A glutamate on one helix of the target, a mercuric reductase from Bacillota, lay among the serine, asparagine and tyrosine side chains of a 123-residue nanobody (VHH). All structures and effects described here were computed, with the interface assessed in predicted complexes, and none was measured.

Target sequence: MKVTLKIEGMACGMCEAHVCETIRKAVPDAKKVKASKRKGTATFVTDQSLSKDELAKAIEETGYTCTGMDVD

Starting binder sequence: QVQLQESGGGLVQAGSSLRLACAATGSSSPFDFMGWYRQAPGKQRGMVAIISVEGNEYYADSVKGRFTISRDNAKNTVYLQMNSLKPEDTATYYCHAVTFYRRGGYIGASAYWGQGTQVTVSS

In silico complex, binder last:
Amino acid sequence: MKVTLKIEGMACGMCEAHVCETIRKAVPDAKKVKASKRKGTATFVTDQSLSKDELAKAIEETGYTCTGMDVD
Amino acid sequence: QVQLQESGGGLVQAGSSLRLACAATGSSSPFDFMGWYRQAPGKQRGMVAIISVEGNEYYADSVKGRFTISRDNAKNTVYLQMNSLKPEDTATYYCHAVTFYRRGGYIGASAYWGQGTQVTVSS
């Protein structure tokens, strides 16, 4: 399944890479991990069942604001 | 109980260097991320530098090339070497540590903040 997170707070060039590492630590099987500060999004693919609230909270503990999640 | 203790802040002239340290107690294993955020009056708290347990380093654009983050995983301690300080670096600097865990299919994180150390850079 494809997950799209809406993320605020990626203010720097390295923030995209930091968000990507955060996702890989929170979701170890995540594939195709990408983040865009321009779009304010991060995307990845996983086969794991996810709790939207728990993942968003985990991302927020690293210093970003997660304002939404969409799972296809 | 996890506690983060910052040290090394102060008042310096522009162009000077400072070294911050933050020691974590109450955890038996290294954190997935440790690092530094700062907040100046009238601004939101922002990332300064983050280092992962594997040693991957992330810097805000405004400090890249001037600040160097490092960590000692055995001591659960993170350091920030701040060179070529500017008045715009004036802020309260906060230590931050994060770890991720799974419990029964649950994705969670624990995050901790220090109480902050003041860095003031005069012109």
């Amino acid at each position: 399944m494809k997950v799209t997170l809406k993320i605020e707070g990626m203010a720097c060039g390295m923030c995209e890479a930091h968000v990507c590492e955060t996702i890989r630590k929170a979701v170890p099987d995540a594939k195709k991990v990408k983040a865009s500060k321009r779009k304010g999004t991060a995307t990845f693919v996983t086969d794991q069942s996810l709790s939207k609230d728990e993942l968003a909270k985990a991302i927020e503990e690293t210093g970003y604001t997660c304002t939404g999640m969409d799972v296809d | 109980q996890v506690q983060l203790q910052e040290s090394g802040g102060g008042l310096v002239q522009a162009g000077s260097s400072l070294r911050l340290a933050c020691a974590a107690t109450g955890s038996s294993s290294p954190f997935d991320f440790m690092g530094w955020y700062r907040q100046a009056p009238g601004k939101q708290r922002g990332m300064v530098a983050i280092i992962s347990v594997e040693g991957n380093e992330y810097y805000a654009d405004s400090v890249k090339g001037r600040f160097t983050i490092s960590r000692d995983n055995a001591k659960n301690t993170v350091y920030l070497q701040m060179n070529s300080l500017k008045p715009e670096d004036t802020a309260t600097y906060y230590c931050h540590a994060v770890t991720f865990y799974r419990r029964g299919g649950y994705i969670g994180a624990s995050a901790y903040w220090g109480q902050g150390t003041q860095v003031t850079v005069s012109s």

Numbering is sequential along each chain, not by an antibody scheme. The glutamate, target E21, formed hydrogen bonds with binder S52, N56 and Y58 in CDR2. Binder F33 in CDR1 rested against the same helix, while CDR3 reached a second helix bearing target E54, A58, E61 and T62. Each candidate carried one or more changes to the binder and was compared with the template, the best design up to that point.

G108R, in CDR3, was evaluated for its predicted effect on binding, and the call was favorable. The glycine had only grazed target A58, whereas the arginine lay at the edge of target E54, and binder Y106 gained contact with target S51. Attraction to the acidic E54 may have helped, although the contact was marginal. G108R entered the template.

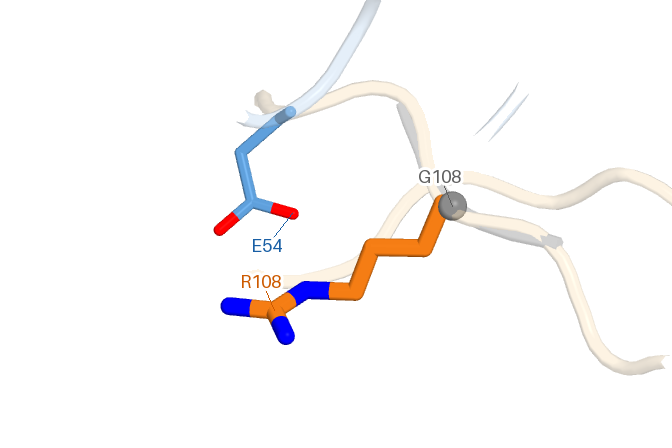
G108R beside target E54, with the old side chain in gray, the new one in orange and target residues in blue. Dashes in these pictures mark polar contacts in a single prediction; a bond that most other predictions lack is treated as absent in the text.

The predicted affinity of the I107V variant, set against the template, came out about even. In CDR3, the smaller valine still lay against target A26 and also met L55 and A58. Either branched hydrophobic side chain appeared to suit this nonpolar patch, and the template was unchanged.

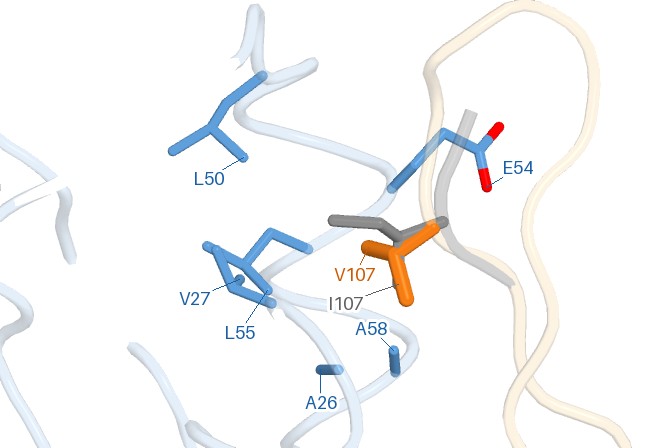
I107V with target A26, L55, A58 and neighboring residues.

Following S52A+I107V+R108G, the binder was predicted to bind more weakly. Alanine, lacking a hydroxyl, lost the hydrogen bond from position 52 to target E21, and binder N56 no longer packed against that glutamate. V107 touched target A26 and P28. Because I107V alone had been neutral, the lost hydroxyl and the removal of R108 were the likelier causes, but their shares could not be separated.

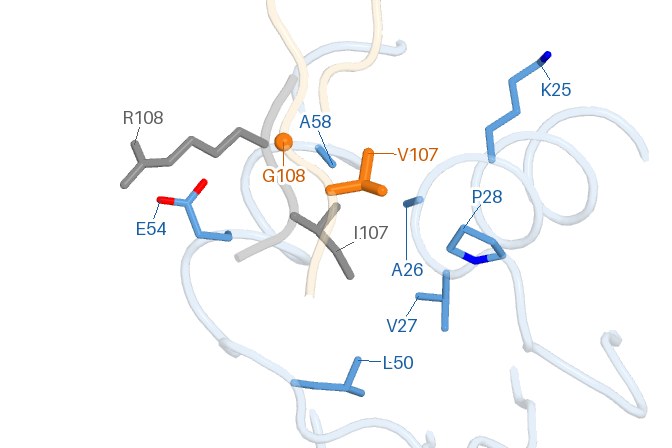
I107V and R108G among target residues including A26, P28 and E54.

For I50L, in CDR2, the prediction was strongly unfavorable. Leucine rested against target H18 just as isoleucine had, so the contacts did not explain the loss. The two isomers branch at different carbons, which may matter in a close fit.

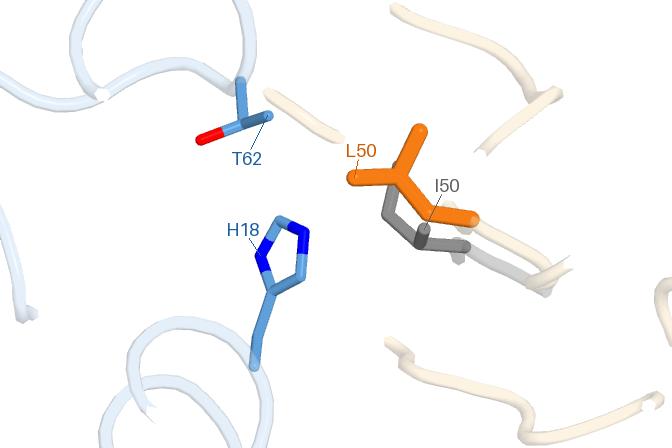
I50L with target H18 and T62.

The A111K variant came out behind the template in modelled affinity. This CDR3 alanine had lain against target E61, and lysine kept that contact while adding a salt bridge. The cost of ordering and desolvating a long, charged side chain may have outweighed the ion pair.

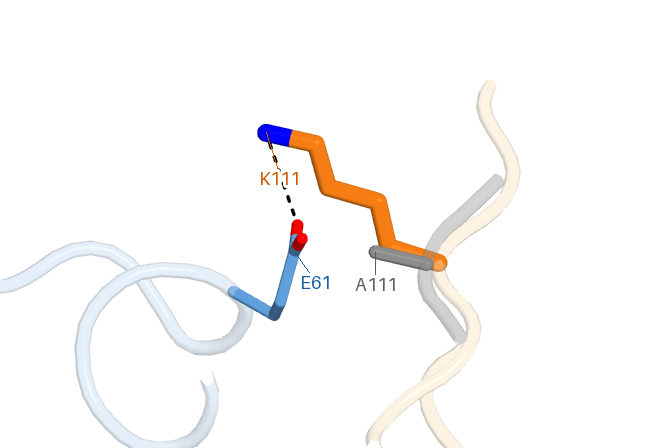
A111K beside target E61.

With F33M, the binder was expected to bind much more weakly. Phenylalanine had spanned target H18, E21, T22, K25 and T62, but methionine reached neither K25 nor T62. Binder S52 and N56 also lost their hydrogen bonds to E21, suggesting that the broad, rigid ring supported the adjacent polar contacts.

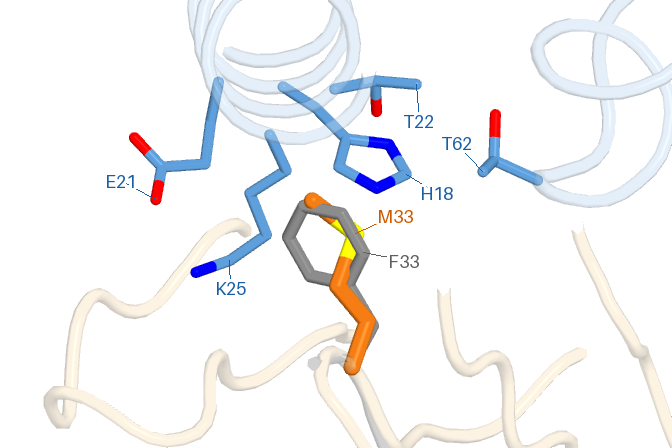
F33M with target H18, E21, T22, K25 and T62.

The computed verdict on F33Q was strongly unfavorable. Glutamine replaced the ring's extensive packing with a hydrogen bond to target H18, and the bonds from binder S52 and N56 to E21 again disappeared. New framework contacts with target C15 and G63 did not compensate, consistent with a need for a broad nonpolar surface at position 33.

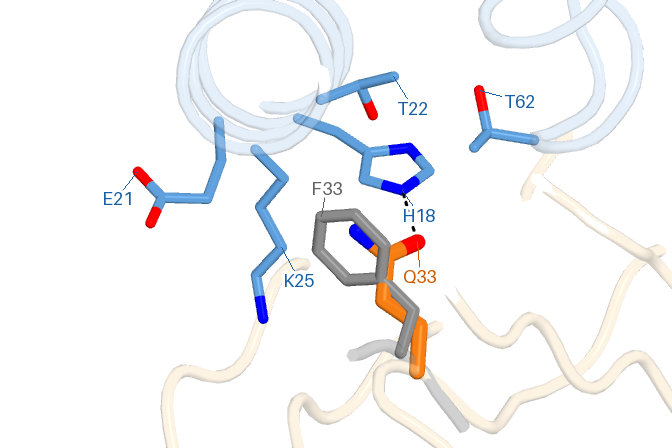
F33Q with target H18, E21, T22, K25 and T62.

E57N came out level with the template in predicted affinity. Both side chains at this CDR2 position only brushed target M14, which probably explained why removing the charge mattered little. The change was not retained.

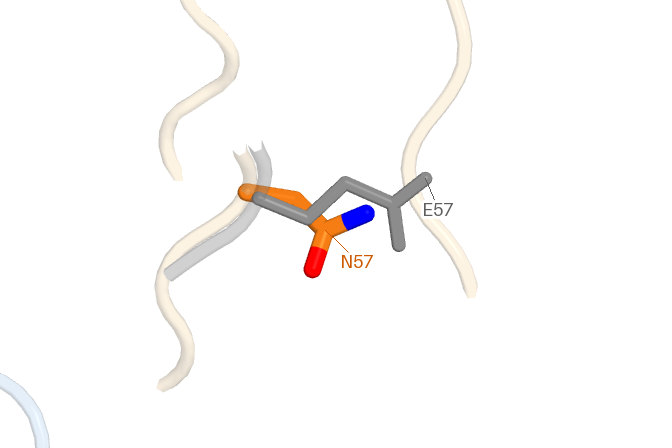
E57N, with no target residue near enough to be drawn.

After A109L, in CDR3, modelled binding was weaker. Leucine added target K57 to the alanine's contacts with A58 and E61, but binder V98, F100 and Y106 lost contact with target E61, T62 and S51, respectively. The extra bulk may have lifted the loop off the helix.

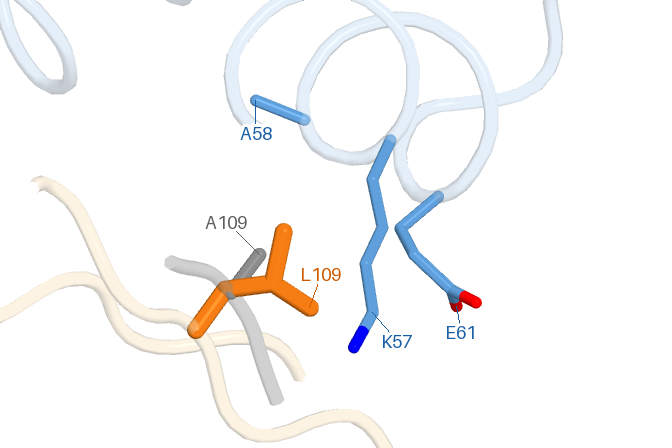
A109L with target K57, A58 and E61.

S52T was assessed as strongly unfavorable for predicted binding. Threonine retained a hydroxyl yet scarcely reached target E21, and the hydrogen bonds from both position 52 and binder N56 were lost. Together with the earlier alanine, this suggested that the site needed a hydroxyl placed as serine placed it, with little room for an added methyl group.

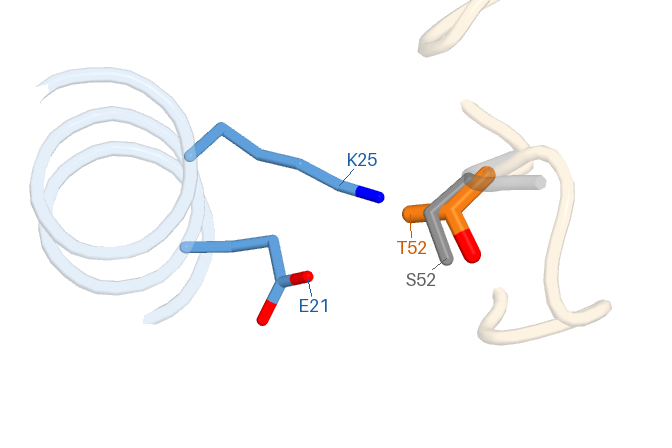
S52T with target E21 and K25.

The computed affinity of D32R+F100N+Y106K fell far behind that of the template. No reliable pose was obtained, so the new contacts were unknown. In the template, binder D32 had lain against target K25, F100 against K25, A26, A58 and T62, and Y106 against S51. Placing a positive charge near K25 and removing aromatic packing were both plausible liabilities, but no change was tested alone.

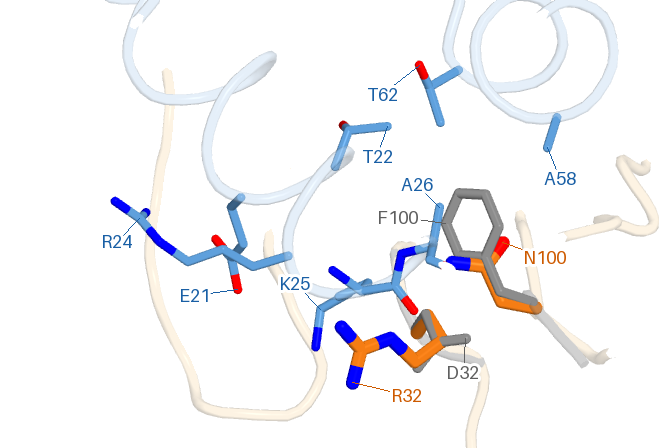
F100N and D32R laid onto the template's pose, with target residues including K25, A26, A58 and T62.

Following F33I, predicted binding was much weaker. The complex could not be modelled with confidence, leaving it unclear whether any of the ring's contacts survived. Taken with methionine and glutamine, the result implied that position 33 needed the flat shape of phenylalanine as well as its hydrophobicity.

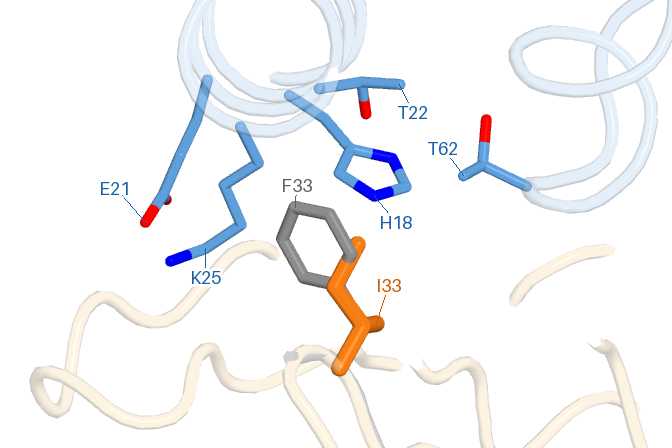
F33I laid onto the template's pose, with target H18, E21, T22, K25 and T62.

For Y58W, the computed call was strongly unfavorable. Tryptophan preserved the tyrosine's packing against target M14, A17, H18 and E21 but not its hydrogen bond to E21. The bonds from binder S52 and N56 went with it, suggesting that these CDR2 residues held the glutamate cooperatively.

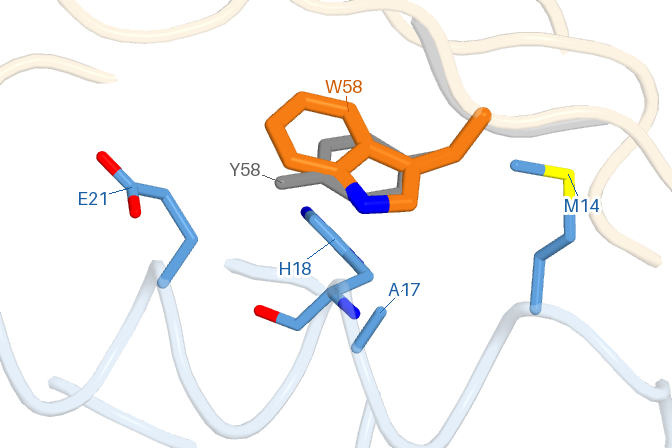
Y58W with target M14, A17, H18 and E21.

N56D+Y106P+A111S trailed the template in predicted affinity. Aspartate put a negative charge beside target E21 where asparagine had formed a hydrogen bond, and binder S52 and Y58 lost their bonds to it too. P106 touched target S51 and E54, while S111 gained hydrogen bonds to target E61. Repulsion at E21 was the most plausible cause, although it was not isolated.

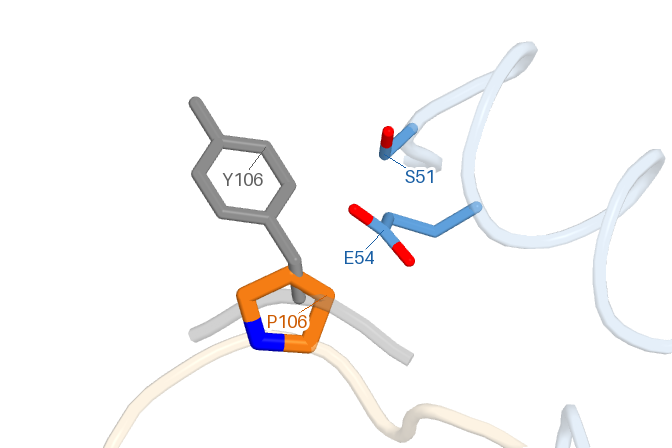
Y106P with target S51 and E54.

With F31P+I107V+A111S, the binder was predicted to bind more strongly. Position 31, in CDR1, made no consistent target contact before or after. V107 added target P28 to its contact with A26, and S111 bonded to target E61 through both side chain and backbone. Binder R108 settled against target E54, while R102 lost its bond to target Q48. The small hydroxyl at position 111 may have suited E61, but no single change could be credited, and all three entered the template.

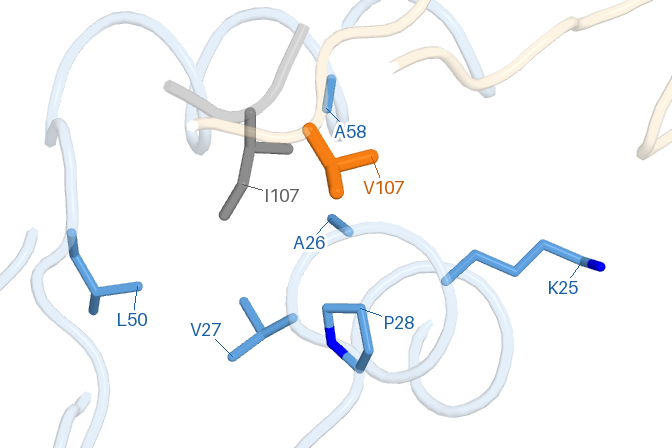
I107V among target residues including A26, P28 and A58.

Y101R, in CDR3, was evaluated next, and the predicted effect was favorable. Neither tyrosine nor arginine contacted the target consistently, so direct contacts did not account for the gain. An effect on loop shape or overall charge was possible. Y101R was carried forward.

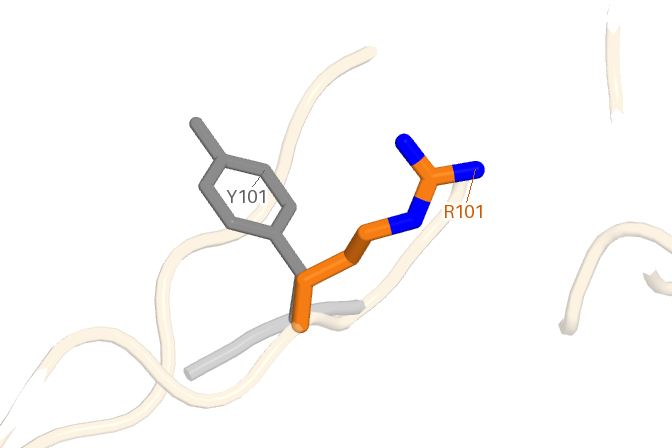
Y101R, with no target residue near enough to be drawn.

The modelled affinity of the Y58S variant came out far behind. Serine bonded to the backbone of target M14 but gave up the tyrosine's contacts with A17, H18 and E21. Binder Y59 and D61 also lost their hold on target M14 and G13. The short side chain presumably could neither cover the helix nor deliver its hydroxyl to E21.

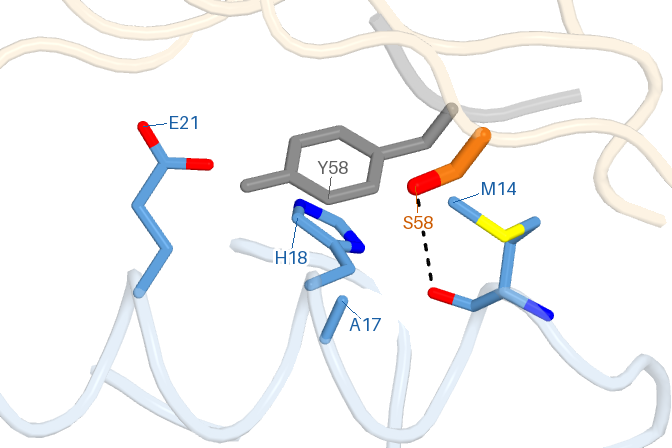
Y58S with target M14, A17, H18 and E21.

After Y58Q, binding was expected to be much weaker. Glutamine kept a hydrogen bond to target E21 and touched M14 and H18, but no longer packed against A17 or E21. Binder S52 lost its bond to E21, and Y59 and D61 again lost their contacts with target M14 and G13. Across the substitutions tried, position 58 appeared to need the ring and its hydroxyl together.

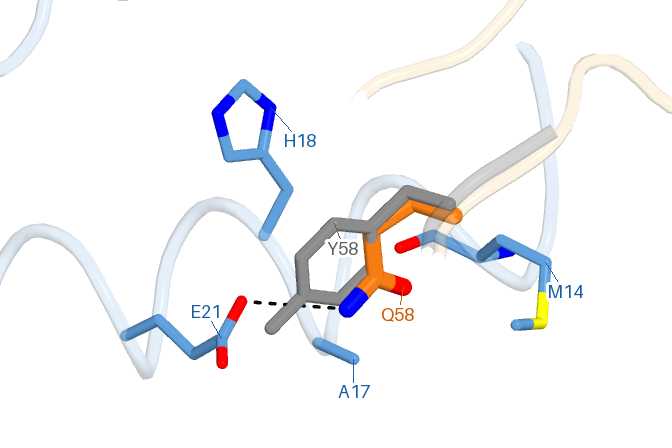
Y58Q with target M14, A17, H18 and E21.

The prediction for I50Y was unfavorable. Tyrosine still lay against target H18, but binder Y37 and F100 lost their interactions with target T62, and S111 lost its backbone bond to target E61. The ring may have shifted the docking. Since leucine had fared worse still, the preference for isoleucine seemed to reflect shape more than size alone.

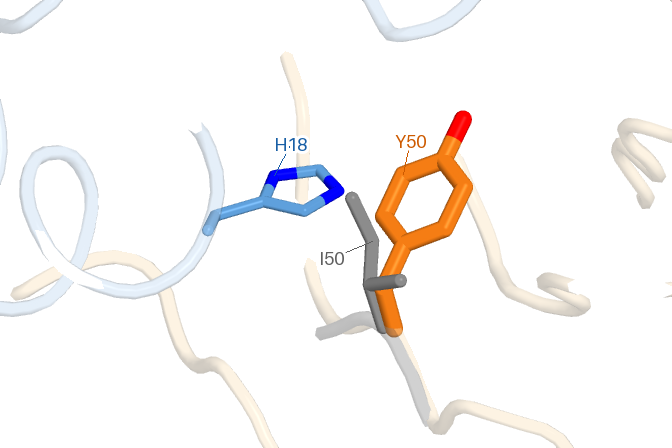
I50Y beside target H18.

The best design overall carried F31P+Y101R+I107V+G108R+A111S and was predicted to bind far better than the starting nanobody. In its confidently modelled interface, the bonds to target E21 were intact and binder R108 formed a salt bridge with target E54.

Final binder sequence: QVQLQESGGGLVQAGSSLRLACAATGSSSPPDFMGWYRQAPGKQRGMVAIISVEGNEYYADSVKGRFTISRDNAKNTVYLQMNSLKPEDTATYYCHAVTFRRRGGYVRASSYWGQGTQVTVSS

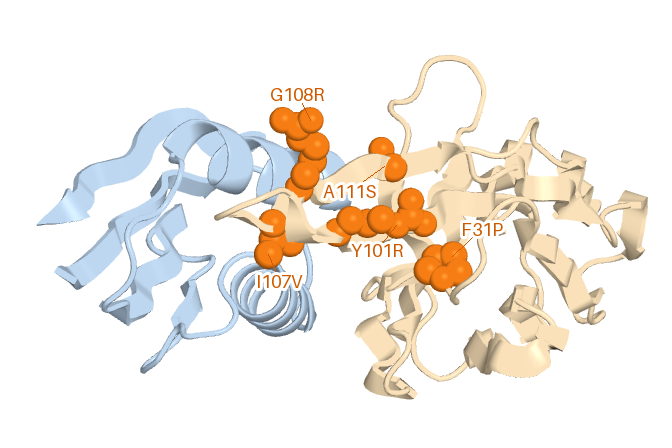
The whole final complex, with the target in pale blue, the binder in pale orange and side chains that differ from the start as orange spheres.

Overall, the predictions favored a binder that surrounded target E21 with neutral hydrogen-bond donors, namely S52, N56 and the aromatic Y58. They also favored the phenylalanine ring at binder position 33 across the same helix, and isoleucine at position 50 against target H18. Binder D32 beside target K25 and F100 against K25, A26 and T62 were retained, though their roles were not tested individually.

The gains came mainly from changes in CDR3. There the predictions favored arginine at position 108 near target E54, arginine at 101 for reasons the contacts left open, and small side chains at 109 and 111 against target E61, with valine or isoleucine acceptable at 107. They argued against bulk at binder positions 109 and 111, any of the tested replacements at 33, 50, 52 and 58, and probably a further negative charge next to target E21.